# Substitutions in a minibinder against an Actinomycetes Fe-S oxidoreductase

The target is an Fe-S oxidoreductase from Actinomycetes.

Target sequence: MRPLLALVLRANRATSALVGLLAARVARWDGATCTDVDGLRVCAGARGRSFARGGTCYGDTYVTGSSPAAVSPERLRHERVHQEQWRRFGLLFPLLYALAGADPLRNRFETAAGLEDGGYRRAGR

Starting binder sequence: DDEEEYARDFLRLRNAVADALRRGVKDEAALRRLARQLKDFLSKYFGDDDEDEDFNFDFFRDFFNQ

Predicted structure:
Amino acid sequence: MRPLLALVLRANRATSALVGLLAARVARWDGATCTDVDGLRVCAGARGRSFARGGTCYGDTYVTGSSPAAVSPERLRHERVHQEQWRRFGLLFPLLYALAGADPLRNRFETAAGLEDGGYRRAGR
Amino acid sequence: DDEEEYARDFLRLRNAVADALRRGVKDEAALRRLARQLKDFLSKYFGDDDEDEDFNFDFFRDFFNQ
Repeated sequence: MRPLLALVLRANRATSALVGLLAARVARWDGATCTDVDGLRVCAGARGRSFARGGTCYGDTYVTGSSPAAVSPERLRHERVHQEQWRRFGLLFPLLYALAGADPLRNRFETAAGLEDGGYRRAGR
Repeated sequence: DDEEEYARDFLRLRNAVADALRRGVKDEAALRRLARQLKDFLSKYFGDDDEDEDFNFDFFRDFFNQ
């Protein structure tokens, strides 16, 4: 029925899984412990600069430091939307994200994931 | 249908990006055309089509030029 769509979505999910596995290996090397939370691999406790803005979603893997807020249910809900964006757009996602804008408060991928869930309300309005 | 159209548009665009990475696009006009294609795709499938002035072309150029 939709054979081309099925192929594209399979490829993008495989990409998200592969990117996520690589990110998890880097995160574990950087001291993180990884657990599965509702289909998202959460790697917390990383020390290096393997993430930005308090945490970064790489395909199926979210990498963050030691902050309890970074693994709150609200933040994980935000990051699962980024996981779905990876699964929809595959390797185009980083490029599309960059083209959507440099300011995360105006980036449509961030507003779709929920700015307050992502912690942006503390930026002062 | 419109979901099959998404898949065709996605594959066409993915191939254009892959070709740009393989050849190394040095011409700024070609890079801006590719960025416009990506932005048109984004607007068609993931958001409103209002003019976006917060365009991160510097990051985009660096991505292709290493």

Every structure and binding effect described here is predicted by computation, not measured.

## E3Q+R14M+A35Y+D52Y

In the starting design, the first baseline, binder E3 forms a salt bridge with target R2 and touches L5. Binder R14 and A35 graze target L92 and L99 respectively, while D52 has no stable partner. With all four replaced, predicted affinity falls. The mutant cannot be placed reliably on the target, and no single substitution can be blamed.

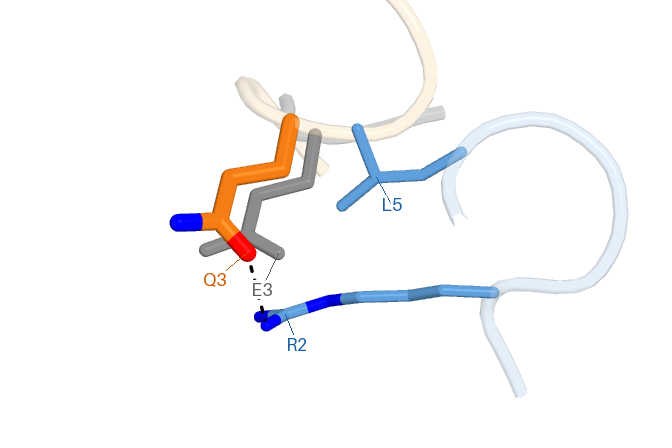
E3Q beside target R2 and L5, with the old side chain gray, the new one orange and target residues blue. Each close-up shows one of several predicted models, with close polar atoms joined by dashes; the text goes by what most predictions agree on, which may be fewer bonds.

## F63I

Binder F63, in helix 3, rests against target L95. Isoleucine here is expected to help, and the mutant becomes the baseline. I63 only brushes L95, and a backbone hydrogen bond from binder D48 to target R108 disappears, so the contacts do not explain the gain.

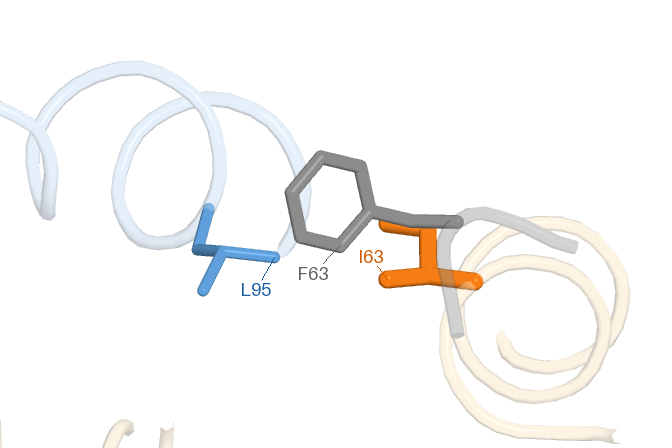
F63I beside target L95.

## L42M

Binder L42, in helix 2, sits among target L96, A100, R108 and F109. With methionine, the modelled interaction gets far weaker. No dependable binding arrangement emerges. Both residues are hydrophobic, which suggests that the site prefers leucine's branched shape to a longer, flexible chain.

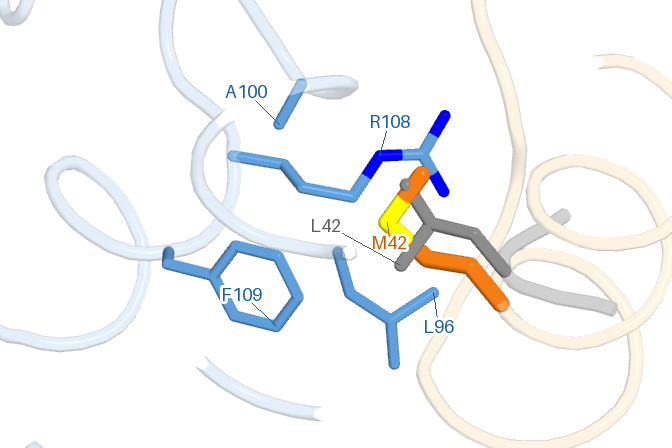
L42M among target L96, A100, R108 and F109.

## L38I

Binder L38, also in helix 2, lies against target L96 and L99. The predicted effect of isoleucine is strongly negative, and the binder's placement becomes uncertain. Since the two residues are isomers, the likely cause is branching nearer the backbone, which alters packing and suits a helix less well.

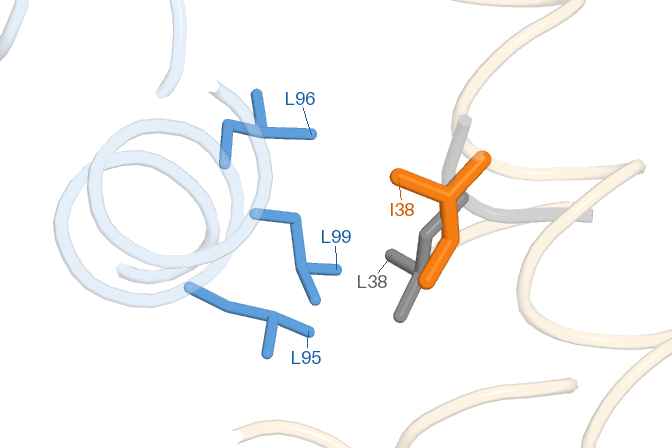
L38I near target L95, L96 and L99.

## D49Q

Binder loop residue D49 forms a salt bridge with target R108. Glutamine leaves predicted affinity about the same and is not kept. Q49 merely skims target L99, A100 and R108, while binder L42 loses contact with target R108 and binder F46 with target A112. The salt bridge appears dispensable.

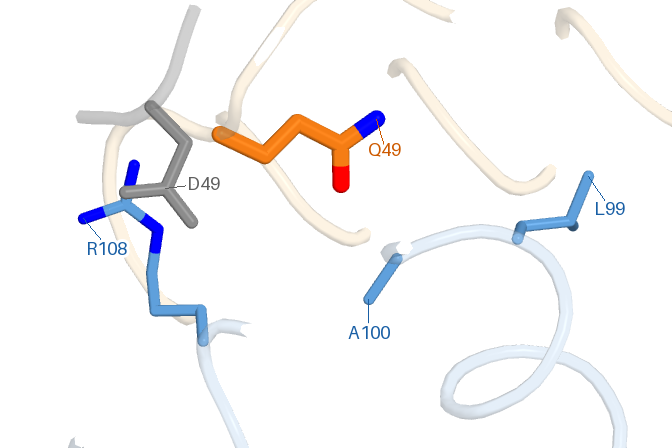
D49Q near target L99, A100 and R108.

## F59A

Binder F59, in helix 3, touches target A98. Truncation to alanine has a neutral predicted effect, so the baseline stands. A59 hardly reaches A98, but contacts gained elsewhere may compensate: binder E3 pairs with target R2, and binder A35 and N56 engage target L99, the latter through a hydrogen bond between backbones.

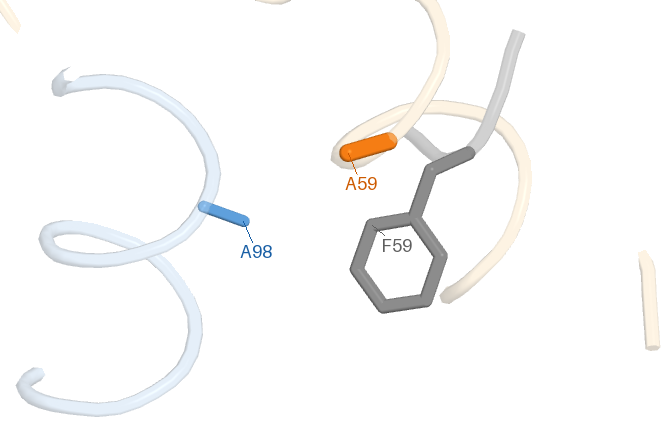
F59A beside target A98.

## F10Y+L11F+F41Y+L42E

In binder helix 1, F10 contacts target V8, N12, F89 and L92, and L11 contacts target L4 and V8. In helix 2, F41 meets target F89 and L96, next to the site held by L42. Together the substitutions are expected to hurt greatly, and no credible complex results. Burying glutamate among hydrophobic residues is a plausible cause, though it is not tested alone.

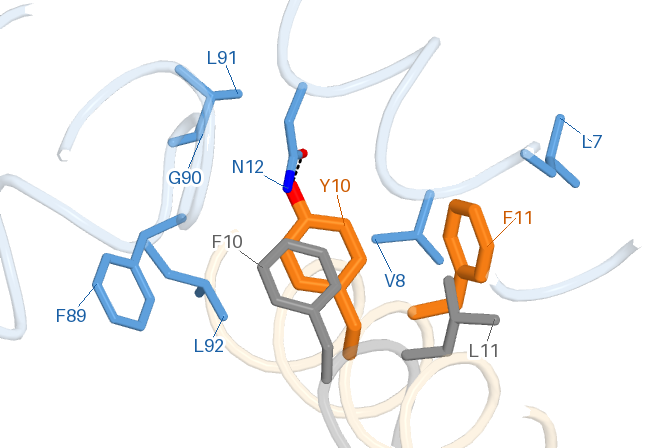
F10Y and L11F near target V8, N12, F89 and L92.

## L38A

This mutant shortens binder L38, the partner of target L96 and L99. Predicted affinity falls. A38 scarcely reaches either leucine, and binder Y6 loses its packing against target R88. Lost hydrophobic contact probably explains the decline, and the larger penalty for isoleucine suggests that a poorly shaped side chain costs more here than a small one.

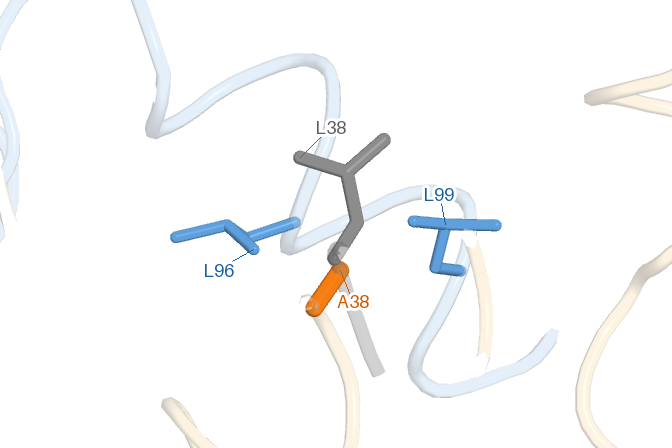
L38A beside target L96 and L99.

## E3I

In this baseline, binder E3 touches target R2 and L5 without a salt bridge. With isoleucine, predicted affinity falls sharply. The complex is too uncertain for contacts to explain why, although a hydrophobic, β-branched residue may suit the start of a helix less well than glutamate.

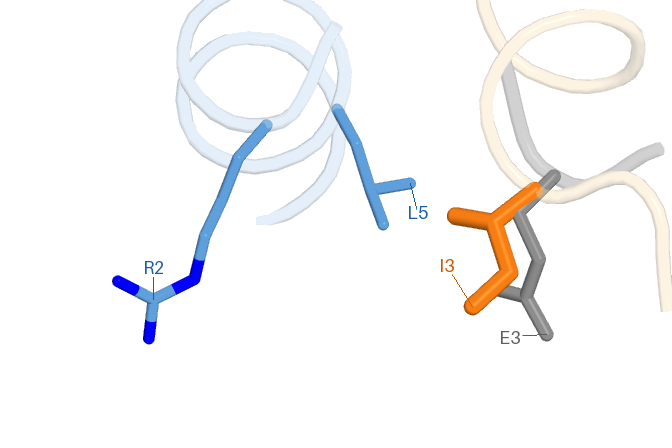
E3I beside target R2 and L5.

## F55Y

Binder F55, in the loop before helix 3, leans on target L99. With tyrosine, the modelled interaction gets stronger, and the substitution joins F63I in the baseline. Y55 keeps the L99 contact, binder K39 and E53 gain packing against target L99 and R106 respectively, and binder E3 regains its salt bridge to target R2. The hydroxyl shows no hydrogen bond to the target, so the benefit may come indirectly, through loop positioning.

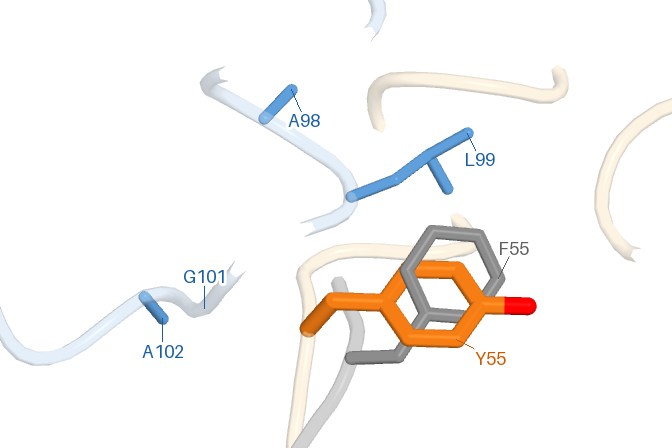
F55Y near target A98, L99, G101 and A102.

## D1N+F10A+L13F+L42F

Binder D1 forms a salt bridge with target R2, binder F10 and L13 share target L92, and binder L42 touches target A100 and F109. The predicted effect of replacing all four is strongly negative, leaving no trustworthy model of the complex. Lost charge, a cavity at position 10 and crowding by the new rings could each contribute.

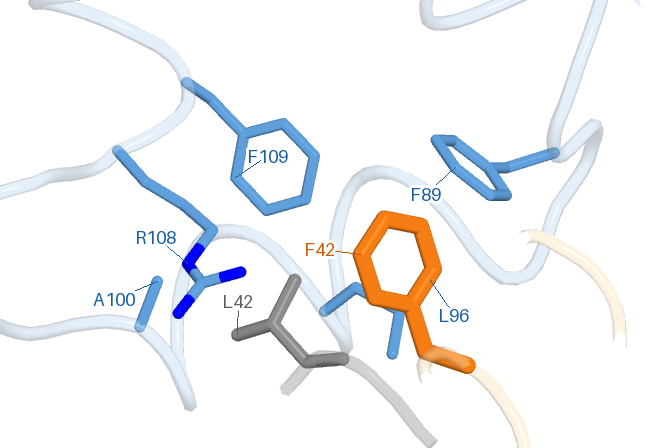
L42F among target F89, L96, A100, R108 and F109.

## F10Q

Binder F10 spans target V8, N12, F89 and L92. Glutamine here is expected to hurt. Q10 retains V8 and L92 and hydrogen-bonds to target N12 and the R88 backbone, but loses F89. Elsewhere, binder Y6 and A35 gain contacts while V17, F46 and E53 lose some. In this baseline, the polar bonds apparently do not repay the lost packing.

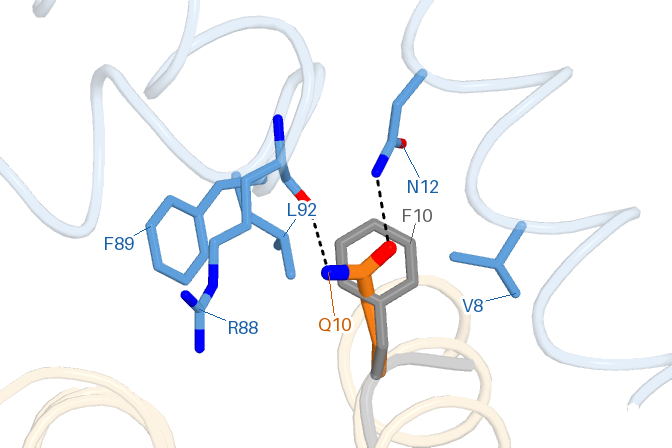
F10Q among target V8, N12, R88, F89 and L92.

## E3W+Y6V+D48E+F60V

Binder E3 pairs with target R2, and binder Y6 lies against target R88 and F89, hydrogen-bonding to the R88 backbone. Binder D48 grazes target R108, while F60 covers target L95 and L99. The modelled interaction gets much weaker in this mutant, and its geometry is unresolved. Shrinking two aromatic residues may remove useful packing, but position 3 could also be responsible.

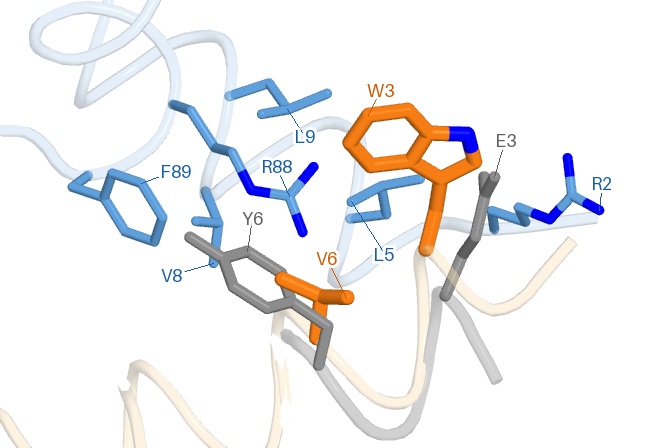
Y6V and E3W, overlaid on the baseline's pose, near target R2, L5, R88 and F89.

## R8N

Binder R8, in helix 1, rests on target L4. With asparagine, predicted affinity falls. N8 makes only glancing contact, binder E4 loses its hydrogen bond to the target L5 backbone, and binder E53 loses packing against target R106. Arginine's long aliphatic stem probably supplies a surface that asparagine cannot.

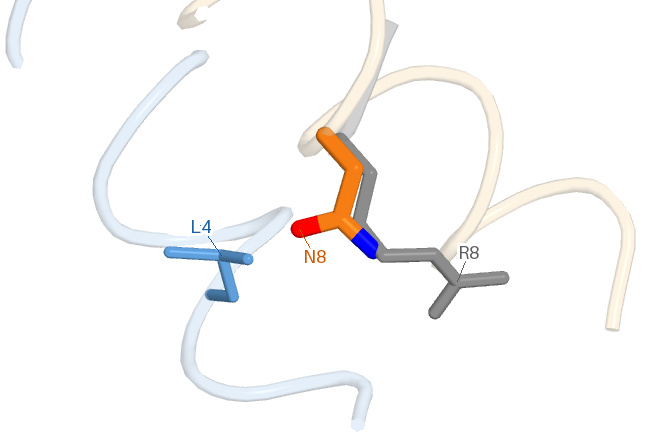
R8N beside target L4.

## D2E+R14L+K39R+Y45H

Binder D2 has no lasting partner, R14 brushes target L92, K39 touches target L99, and the Y45 backbone hydrogen-bonds to target R88. The combined predicted effect is negative. L14 now sits against L92, but E2 stays free, R39 leaves L99, and H45 loses the hydrogen bond. Binder E3 also switches its salt bridge from target R2 to R88. The losses seem to outweigh the added packing.

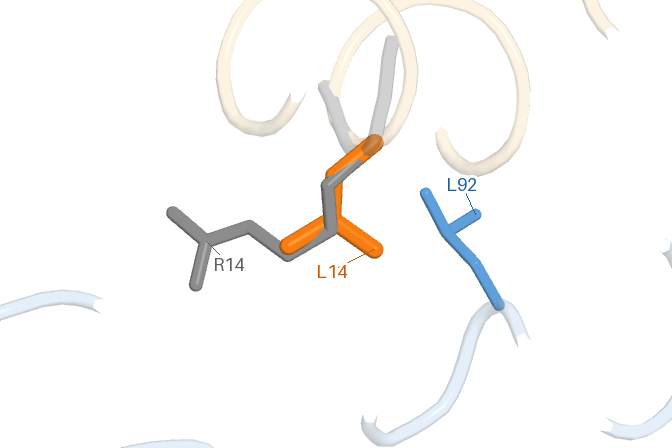
R14L beside target L92.

## Y6F+K39R+F46L+I63V

Binder Y6 engages target R88 and F89, K39 touches target L99, F46 lies among target F89, R108, F109 and A112, and I63 meets target L95. Predicted affinity rises, and all four substitutions enter the baseline.

F6 gives up the hydrogen bond to R88 but keeps the packing and adds target L5. R39 hydrogen-bonds to the L99 backbone, L46 retains F89 and F109 while its backbone bonds to R108, and V63 stays on L95. Binder A35, L42 and N56 gain contacts around target A98 and L99. A closer fit there may explain the result, but no substitution can be credited alone.

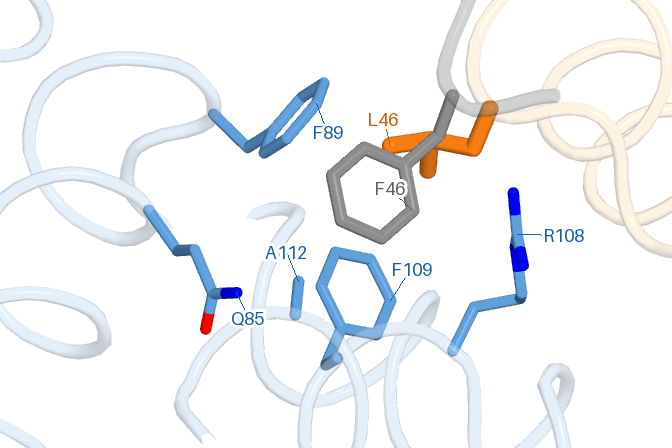
F46L among target Q85, F89, R108, F109 and A112.

## F10Q on the updated baseline

Binder F10 still contacts target V8, N12, F89 and L92. This time glutamine leaves the modelled interaction essentially unchanged, and phenylalanine is retained. Q10 forms the same hydrogen bonds as before, while binder L13 and V17 lose contact with target L92. The cost of F10Q thus seems to depend on the surrounding sequence, though the contacts do not show how.

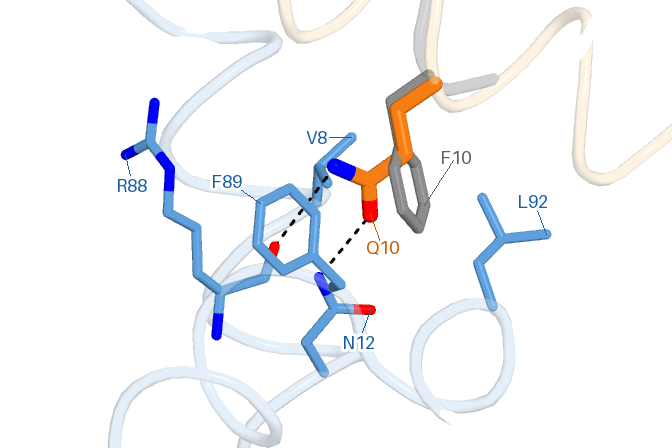
F10Q with target V8, N12, R88, F89 and L92.

## E3Y+V17F+L38F+L46M

Binder E3 touches target R2 and L5, V17 target L92 and L95, L38 target L96 and L99, and L46 target F89 and F109. This combination is expected to hurt severely, and it yields no convincing placement. The added rings may overfill the interface, although positions 3 and 38 are also sensitive to smaller replacements.

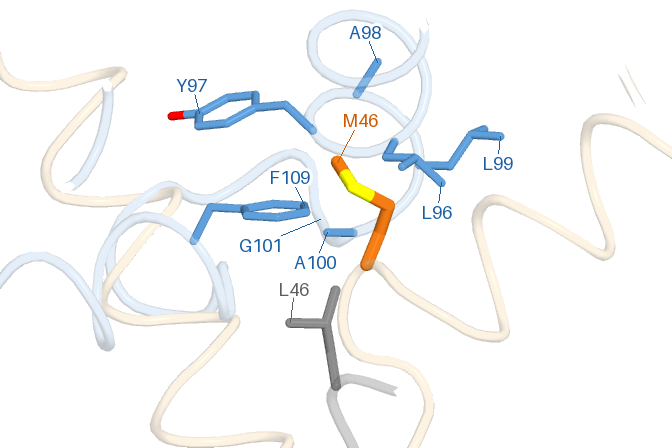
L46M, overlaid on the baseline's pose, with target L96, L99, A100 and F109.

## The resulting design

The best design carries Y6F+K39R+F46L+F55Y+F63V. Its predicted binding is far better than the starting design's, and its interface is modelled with confidence.

Final binder sequence: DDEEEFARDFLRLRNAVADALRRGVKDEAALRRLARQLRDFLSKYLGDDDEDEDYNFDFFRDVFNQ

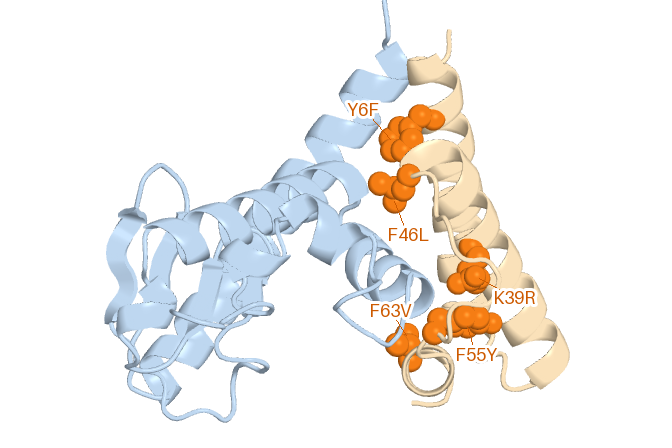
The final complex, with the target pale blue, the binder pale orange and side chains that differ from the start as orange spheres.

## What the target wants from a binder

The predictions favor closely fitted hydrophobic side chains over the target's helices. Binder helix 2 covers target F89, L96, L99 and F109 with L38, F41, L42 and L46, and the evidence for leucine is clearest at 38 and 42. Helix 1 covers target L4, L5, V8, F89 and L92, with aromatic residues at 6 and 10, a long side chain at 8, and acidic residues near target R2.

Around target L95 and L99, the predictions favor tyrosine at binder position 55 and an aliphatic residue at 63. F6, R39, L46 and V63 are supported only as a group, while the charge at 49 and the ring at 59 appear optional.

The substitutions to avoid are isoleucine at 3 or 38, methionine at 42, and shortening at 8 or 38. Glutamine at 10 is at best neutral, and every mutant that introduces several new rings at once has much lower predicted affinity.